# Shaping a helical minibinder against a DUF1840 protein

The starting design lays two helices across the strands and neighbouring loops of its target, a DUF1840 domain-containing protein from an unclassified Halothiobacillus.

Target sequence: MPQINPDEENFIMVTFTCRADASITMSEKDAFSMLEIMGQDTIVPGSILEADVPEAFHRLEAAIDARNSANPVKESAEKDILKGTVHLAQALVDLFAAAVKNQCNVTWFESSSLI

Starting binder, 77 residues: NDDDADDEAEMREILREFQEPIRQFEQYQRQMLENFGGDGNDDFLEYLYQQYQEFIKEQQEKLDEAFRRFRERRRRQ

Backbone model:
Amino acid sequence: MPQINPDEENFIMVTFTCRADASITMSEKDAFSMLEIMGQDTIVPGSILEADVPEAFHRLEAAIDARNSANPVKESAEKDILKGTVHLAQALVDLFAAAVKNQCNVTWFESSSLI
Amino acid sequence: NDDDADDEAEMREILREFQEPIRQFEQYQRQMLENFGGDGNDDFLEYLYQQYQEFIKEQQEKLDEAFRRFRERRRRQ
Repeated sequence: MPQINPDEENFIMVTFTCRADASITMSEKDAFSMLEIMGQDTIVPGSILEADVPEAFHRLEAAIDARNSANPVKESAEKDILKGTVHLAQALVDLFAAAVKNQCNVTWFESSSLI
Repeated sequence: NDDDADDEAEMREILREFQEPIRQFEQYQRQMLENFGGDGNDDFLEYLYQQYQEFIKEQQEKLDEAFRRFRERRRRQ
């Protein structure tokens, strides 16, 4: 197996954006977890059109609420996925809340690990 | 159903066209960071971050317009 070349092995990130708020960047693994929670195919780039954004928002909120309200000792697999990434999930909820309020599409795309 | 498949393909093409300018802008910013990013220059890093946010917002607005035009063509059919 060839050795990892840092110049060619940039860590792939995924960035979520909408017109109404600042973008949120996370690892591809974390982004796929968020997309699965929202009921989306893990295809990048992609978009949720404004009419469908509220459902995605509610799914994300529900996953966070389930983590916060259940006994932490015996969490579901969905809560395990959010372990260590709750701050990213909360930031994404804030982005989606802004998109719901402003009736905006939400888009995600492949980005590099800059800064 | 054939119309639905054509619509999905066109939306994916619009998204591909959205992705490419972003990739190019990120390469540009990486070069700026390599050329001008000294150790501990947090002001420059903040500038690049803000510039990136402005760029992404502009690209999202262009994408929203592209989706709007796509929907208008659908209504005319």

The binder's first helix runs from the target's Pro45 and Leu49, over Phe109, to Leu114. Its second helix covers the target's Thr17 and Thr107, and forms a salt bridge from Asp64 to the target's Arg19. All structures and binding outcomes here are computational estimates, with no experimental measurement behind them.

Each trial is compared with the working design, the best so far, which is initially the starting binder.

## The strand face and its edges

Trial 1. What do M11L, R23T, Y52K and I56V do together?

Prediction: binding is essentially unchanged, and the working design stays. Binder position 11 lets go of the target's Leu49, while the smaller Val56 keeps the target's Phe109 but loses Thr17. A new hydrogen bond from binder Arg12 to the target's Pro45 backbone may compensate.

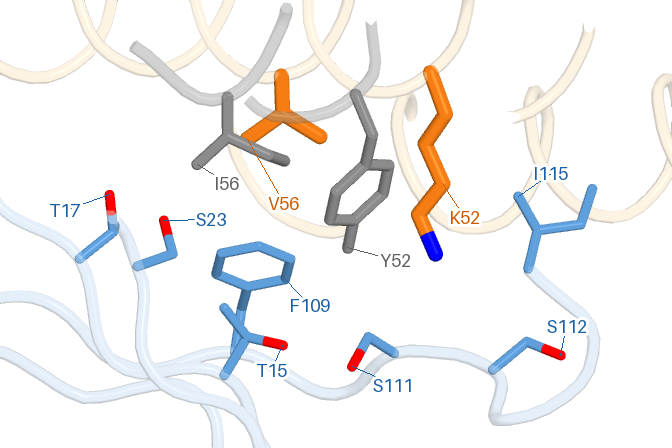
I56V and Y52K near the target's Thr17, Phe109 and Ser111, with old side chains gray, new ones orange and target residues blue. Only one of the repeated predictions is pictured each time, with dashes for its possible hydrogen bonds; the discussion ignores those that don't recur across predictions.

Trial 2. How does the binder fare with L15K, L48F, Y52W and L63A?

Prediction: binding is greatly reduced, and no reliable pose emerges. Binder Leu15 had rested on the target's Pro45 and Gly46, and Leu63 on its Thr107. Charging one leucine and shortening the other could spoil both nonpolar contacts.

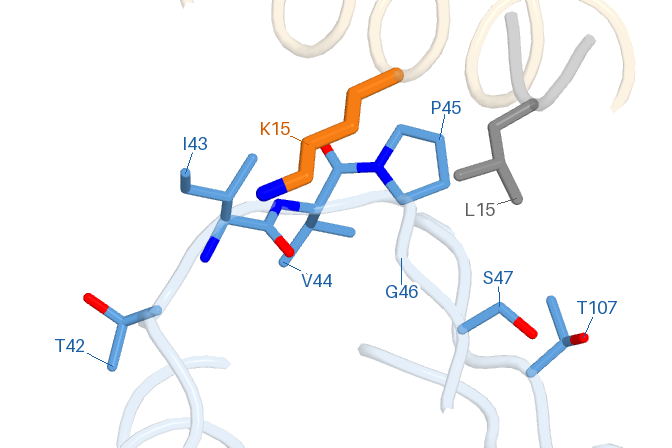
L15K overlaid on the earlier pose, near the target's Pro45 and Gly46.

Trial 3. What follows from I22L, R30H, L45V and K57M?

Prediction: these mutations sharply reduce binding. Binder position 30 loses its hydrogen bond to the target's Ser112. Leu22 still meets the target's Phe109, but binder Ile56 leaves that ring and Phe18 leaves the target's Thr107, suggesting disturbed central packing.

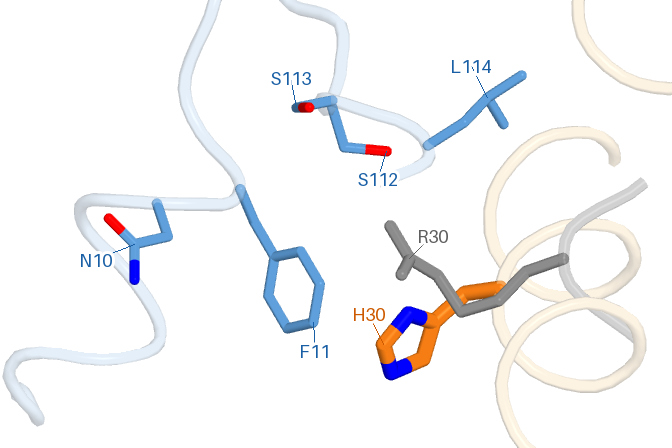
R30H beside the target's Ser112 and Leu114.

Trial 4. Where do E26K, L48M and R71Y lead?

Prediction: binding is much reduced, and the binder docks differently. Its Glu26 had hydrogen-bonded to the target's Ser112 backbone, whereas the oppositely charged Lys26 pairs with the target's Glu28. Binder Tyr71 bonds to the target's Glu50 and Asn105, but these gains evidently cannot replace the original fit.

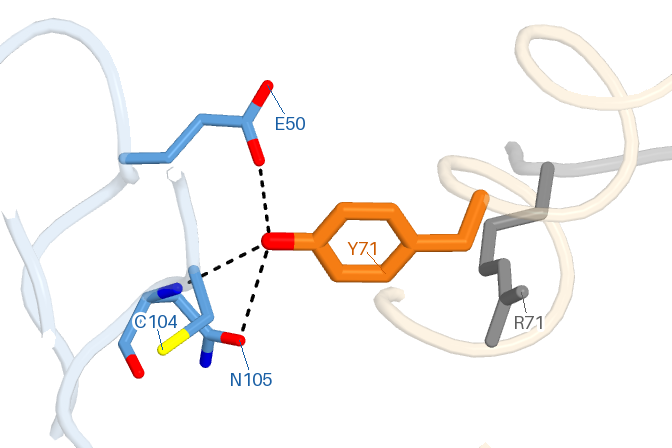
R71Y near the target's Glu50 and Asn105, with the old binder overlaid on the new pose.

Trial 5. What about E26T, K57E, L63Y and R71H?

Prediction: a large reduction in binding, with the binder's placement uncertain. The set alters both Glu26, which held the target's Ser111 and Ser112, and Leu63, where a tyrosine may crowd the target's Thr107.

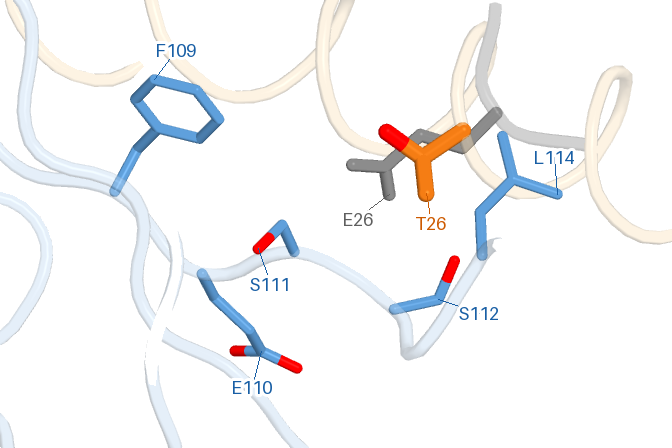
E26T overlaid on the earlier pose, near the target's Ser111 and Ser112.

Trial 6. How do I22A, R30L and F67H affect the interface?

Prediction: binding is strongly reduced. Binder Ala22 still touches the target's Phe109, though with less surface to offer. Leu30 cannot hydrogen-bond to the target's Ser112, and the more polar His67 keeps the target's Leu49 but loses Ser47.

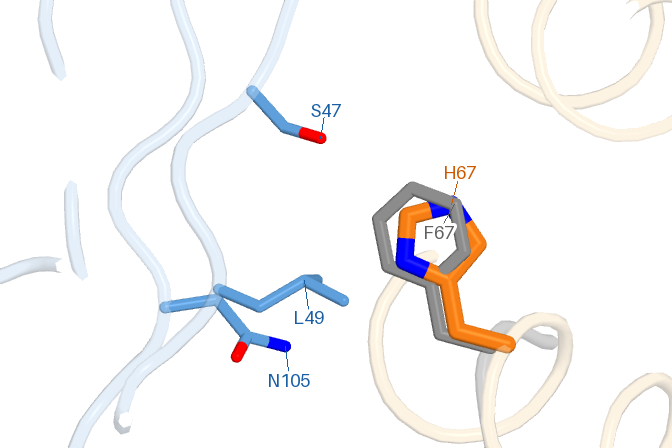
F67H beside the target's Ser47 and Leu49.

## Around the target's Thr107 and Phe109

Trial 7. What happens with I22L, Q60F and L63R?

Prediction: binding is heavily reduced, leaving no dependable pose. Binder Gln60 had lain against the target's Thr17 and Cys18 while hydrogen-bonding to Thr107. Phenylalanine cannot make that bond, and Arg63 brings charge to the neighbouring packing site.

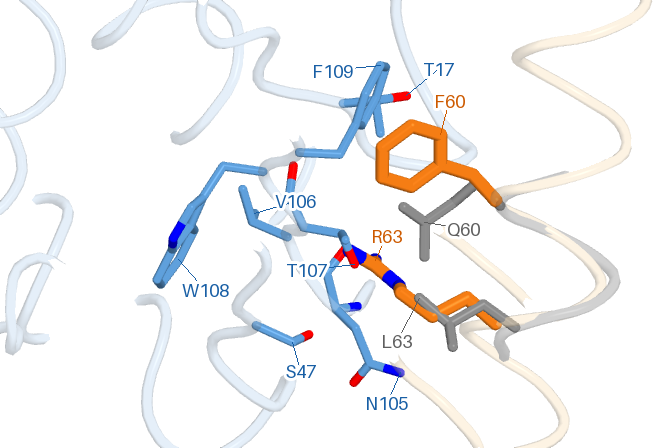
Q60F and L63R overlaid on the earlier pose, near the target's Thr17 and Thr107.

Trial 8. What comes of R30K, Y52W and I56V?

Prediction: binding is improved, and all three mutations enter the working design. Binder Tyr52 only grazed the target, whereas the broader Trp52 ring settles on its Phe109 and Ser111. Val56 retains the target's Thr17 and Phe109, and Lys30 gives up the bond to its Ser112. Tryptophan is a plausible source of the gain, though it did not rescue trial 2.

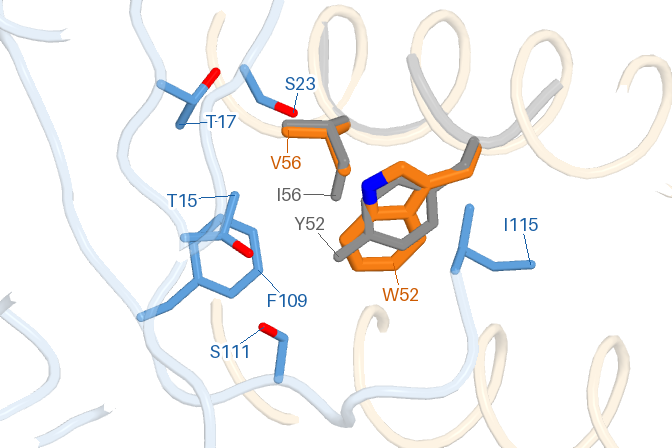
Y52W and I56V near the target's Thr17, Phe109 and Ser111.

Trial 9. How does this design respond to E26V, L33M and F67Y?

Prediction: binding is reduced. Binder Tyr67 adds a hydrogen bond to the target's Ser47, but Val26 loses the one to its Ser112 backbone. Binder Met33 only brushes the target's Leu114, and Met11 slips off its Leu49. Together, the losses seem to outweigh the new bond.

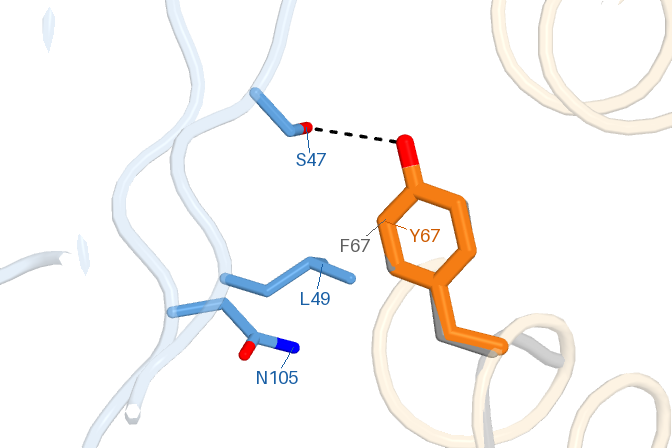
F67Y beside the target's Ser47 and Leu49.

Trial 10. What is the effect of E26D, Q60Y and L63Y?

Prediction: binding is far reduced, and the complex cannot be placed with confidence. Binder Asp26 keeps glutamate's charge with less reach toward the target's Ser112, while two tyrosines may be too bulky around its Thr107.

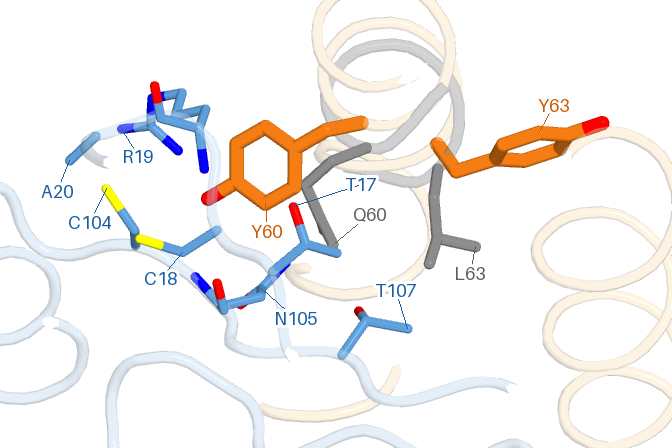
Q60Y and L63Y overlaid on the earlier pose, near the target's Thr17 and Thr107.

Trial 11. And E26S, L33I, V56T and E61T?

Prediction: no real change in binding, so none is kept. Binder Ser26 preserves the hydrogen bond to the target's Ser112 backbone, suggesting that this position need not be charged. Thr56 trades its packing for a bond to the target's Ser23, and binder Trp52 moves from the target's Phe109 to Thr15 and Leu114.

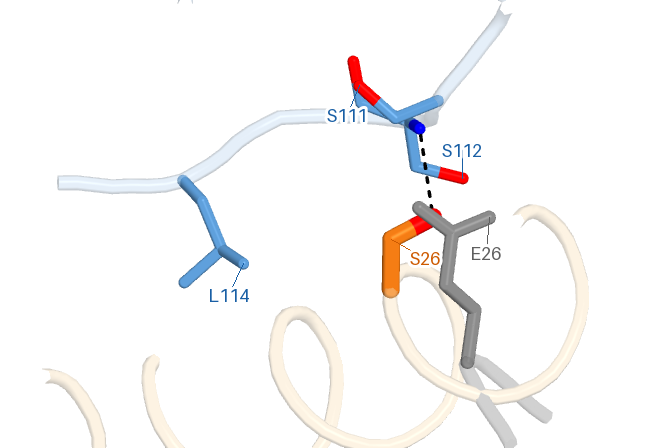
E26S beside the target's Ser111 and Ser112.

Trial 12. What do W52N, V56Y, Q60Y and R71H bring?

Prediction: binding is greatly reduced and the pose shifts. The small Asn52 loses tryptophan's packing on the target's Phe109. Both new binder tyrosines reach that ring, but position 60 no longer bonds to the target's Thr107, nor binder Asp64 to its Asn105. Extra bulk may be displacing the helix.

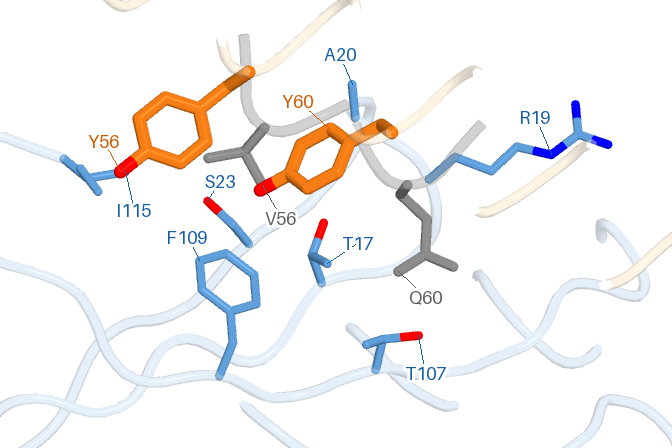
Q60Y and V56Y near the target's Thr17, Thr107 and Phe109.

Trial 13. How do Q19R, I22V and Q60M turn out?

Prediction: a steep reduction in binding, without a trustworthy pose. Binder Gln19 had bonded to the target's Glu110 backbone, and Val22 offers less cover for its Phe109. Met60 resembles glutamine in size but lacks the amide, hinting that polarity matters beside the target's Thr107.

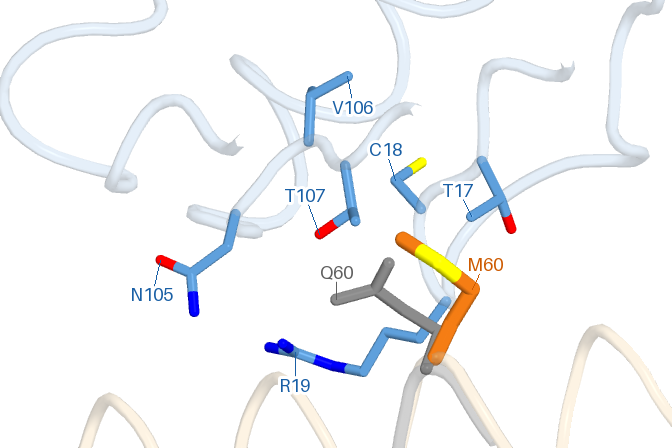
Q60M overlaid on the earlier pose, near the target's Thr17, Cys18 and Thr107.

## The rim and the binder's outer surface

Trial 14. What results from R12Q, L15I and Q53S?

Prediction: the set reduces binding. Binder Ile15 packs against the target's Pro45 and Gly46, and position 12 remains without a lasting contact. The likelier cost is the short Ser53, which abandons glutamine's packing on the target's Ala22 and its hydrogen bonds to Ser23.

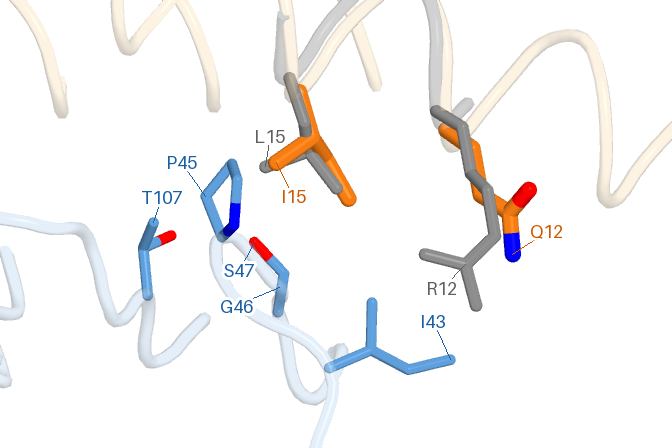
L15I and R12Q near the target's Ile43, Pro45 and Gly46.

Trial 15. What about P21A, L33V, N41T and F70A?

Prediction: improved binding, and all four join the working design. None of the new side chains holds the target, and position 33 even releases its Leu114, so their contacts do not explain the gain. Replacing a proline may steady the first helix. Elsewhere, binder Gln19, Gln29 and Trp52 gain packing on the target's Pro45, Ile115 and Thr15, respectively.

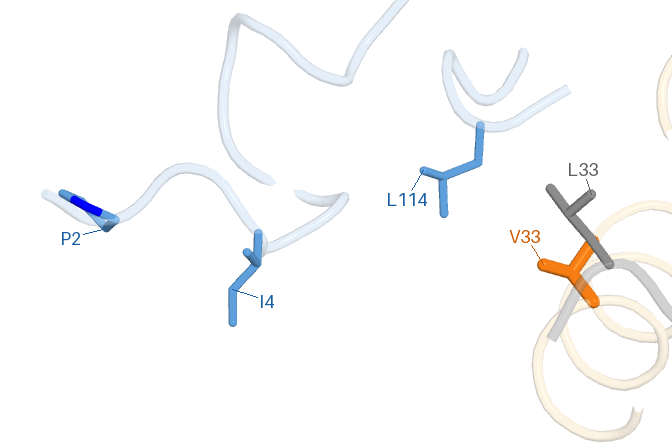
L33V near the target's Leu114.

Trial 16. Do D3A, Q24E and E34R make a difference?

Prediction: binding is about unchanged, and the working design stands. These binder positions have no stable target contact before or after, although binder Gln53 loses its bond to the target's Ser23 backbone.

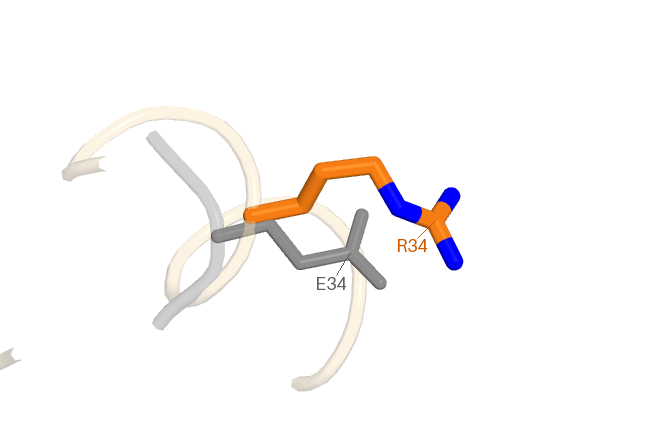
E34R, with no target residue close enough to draw.

Trial 17. What happens with R12M, F36A, E54K and R71E?

Prediction: binding stays much the same, so these are set aside too. Binder Arg12 and Arg71 had only skimmed the target's Ile43 and Leu49, and the other two positions made no lasting contact, so there was probably little to lose.

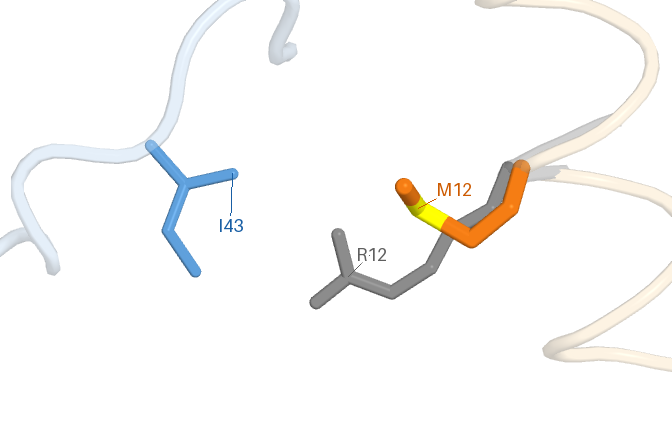
R12M near the target's Ile43.

Trial 18. How does the binder take I22M, Q29W and Q53Y?

Prediction: binding is drastically reduced, and no convincing pose forms. Flexible methionine replaces branched isoleucine over the target's Phe109. Large rings replace the glutamines that met the target's Ile115 and Ser23, and may not fit there.

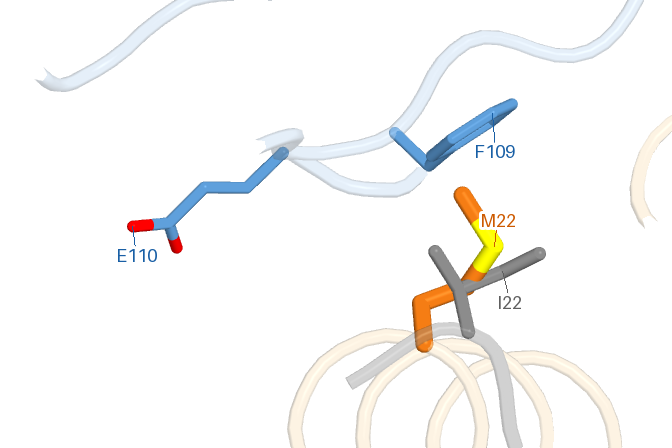
I22M overlaid on the earlier pose, near the target's Phe109 and Glu110.

## What this target wants

The best design overall comes from trial 15 and carries P21A, R30K, L33V, N41T, Y52W, I56V and F70A. Its interface is modelled with confidence, and its predicted binding is greatly improved over the start.

Final binder: NDDDADDEAEMREILREFQEAIRQFEQYQKQMVENFGGDGTDDFLEYLYQQWQEFVKEQQEKLDEAFRRARERRRRQ

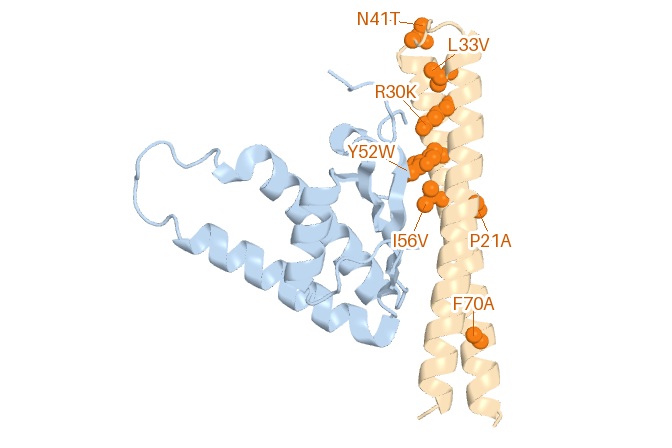
The final complex, with the target pale blue, the binder pale orange and side chains that differ from the start as orange spheres.

The predictions favor nonpolar cover for the target's Phe109, supplied by binder Phe18, Ile22, Trp52 and Val56. They also favor binder Leu63 on the target's Thr107, Leu15 on its Pro45 and Gly46, and Met11 and Phe67 on its Leu49.

Around this core, they favor well-placed polar groups. Binder Gln60 bonds to the target's Thr107, and Asp64 to its Arg19 and Asn105. Binder Gln19, Gln53 and Glu26 meet the target's backbone at Glu110, Ser23 and Ser112, with serine a possible alternative at 26.

The predictions argue against replacing binder Ile22, Gln60 or Leu63, especially with bulky rings at the latter two. Every trial altering one of these greatly reduced predicted binding, though no mutation was tested alone. Binder positions away from the target appear more tolerant, and may offer room to steady the helices.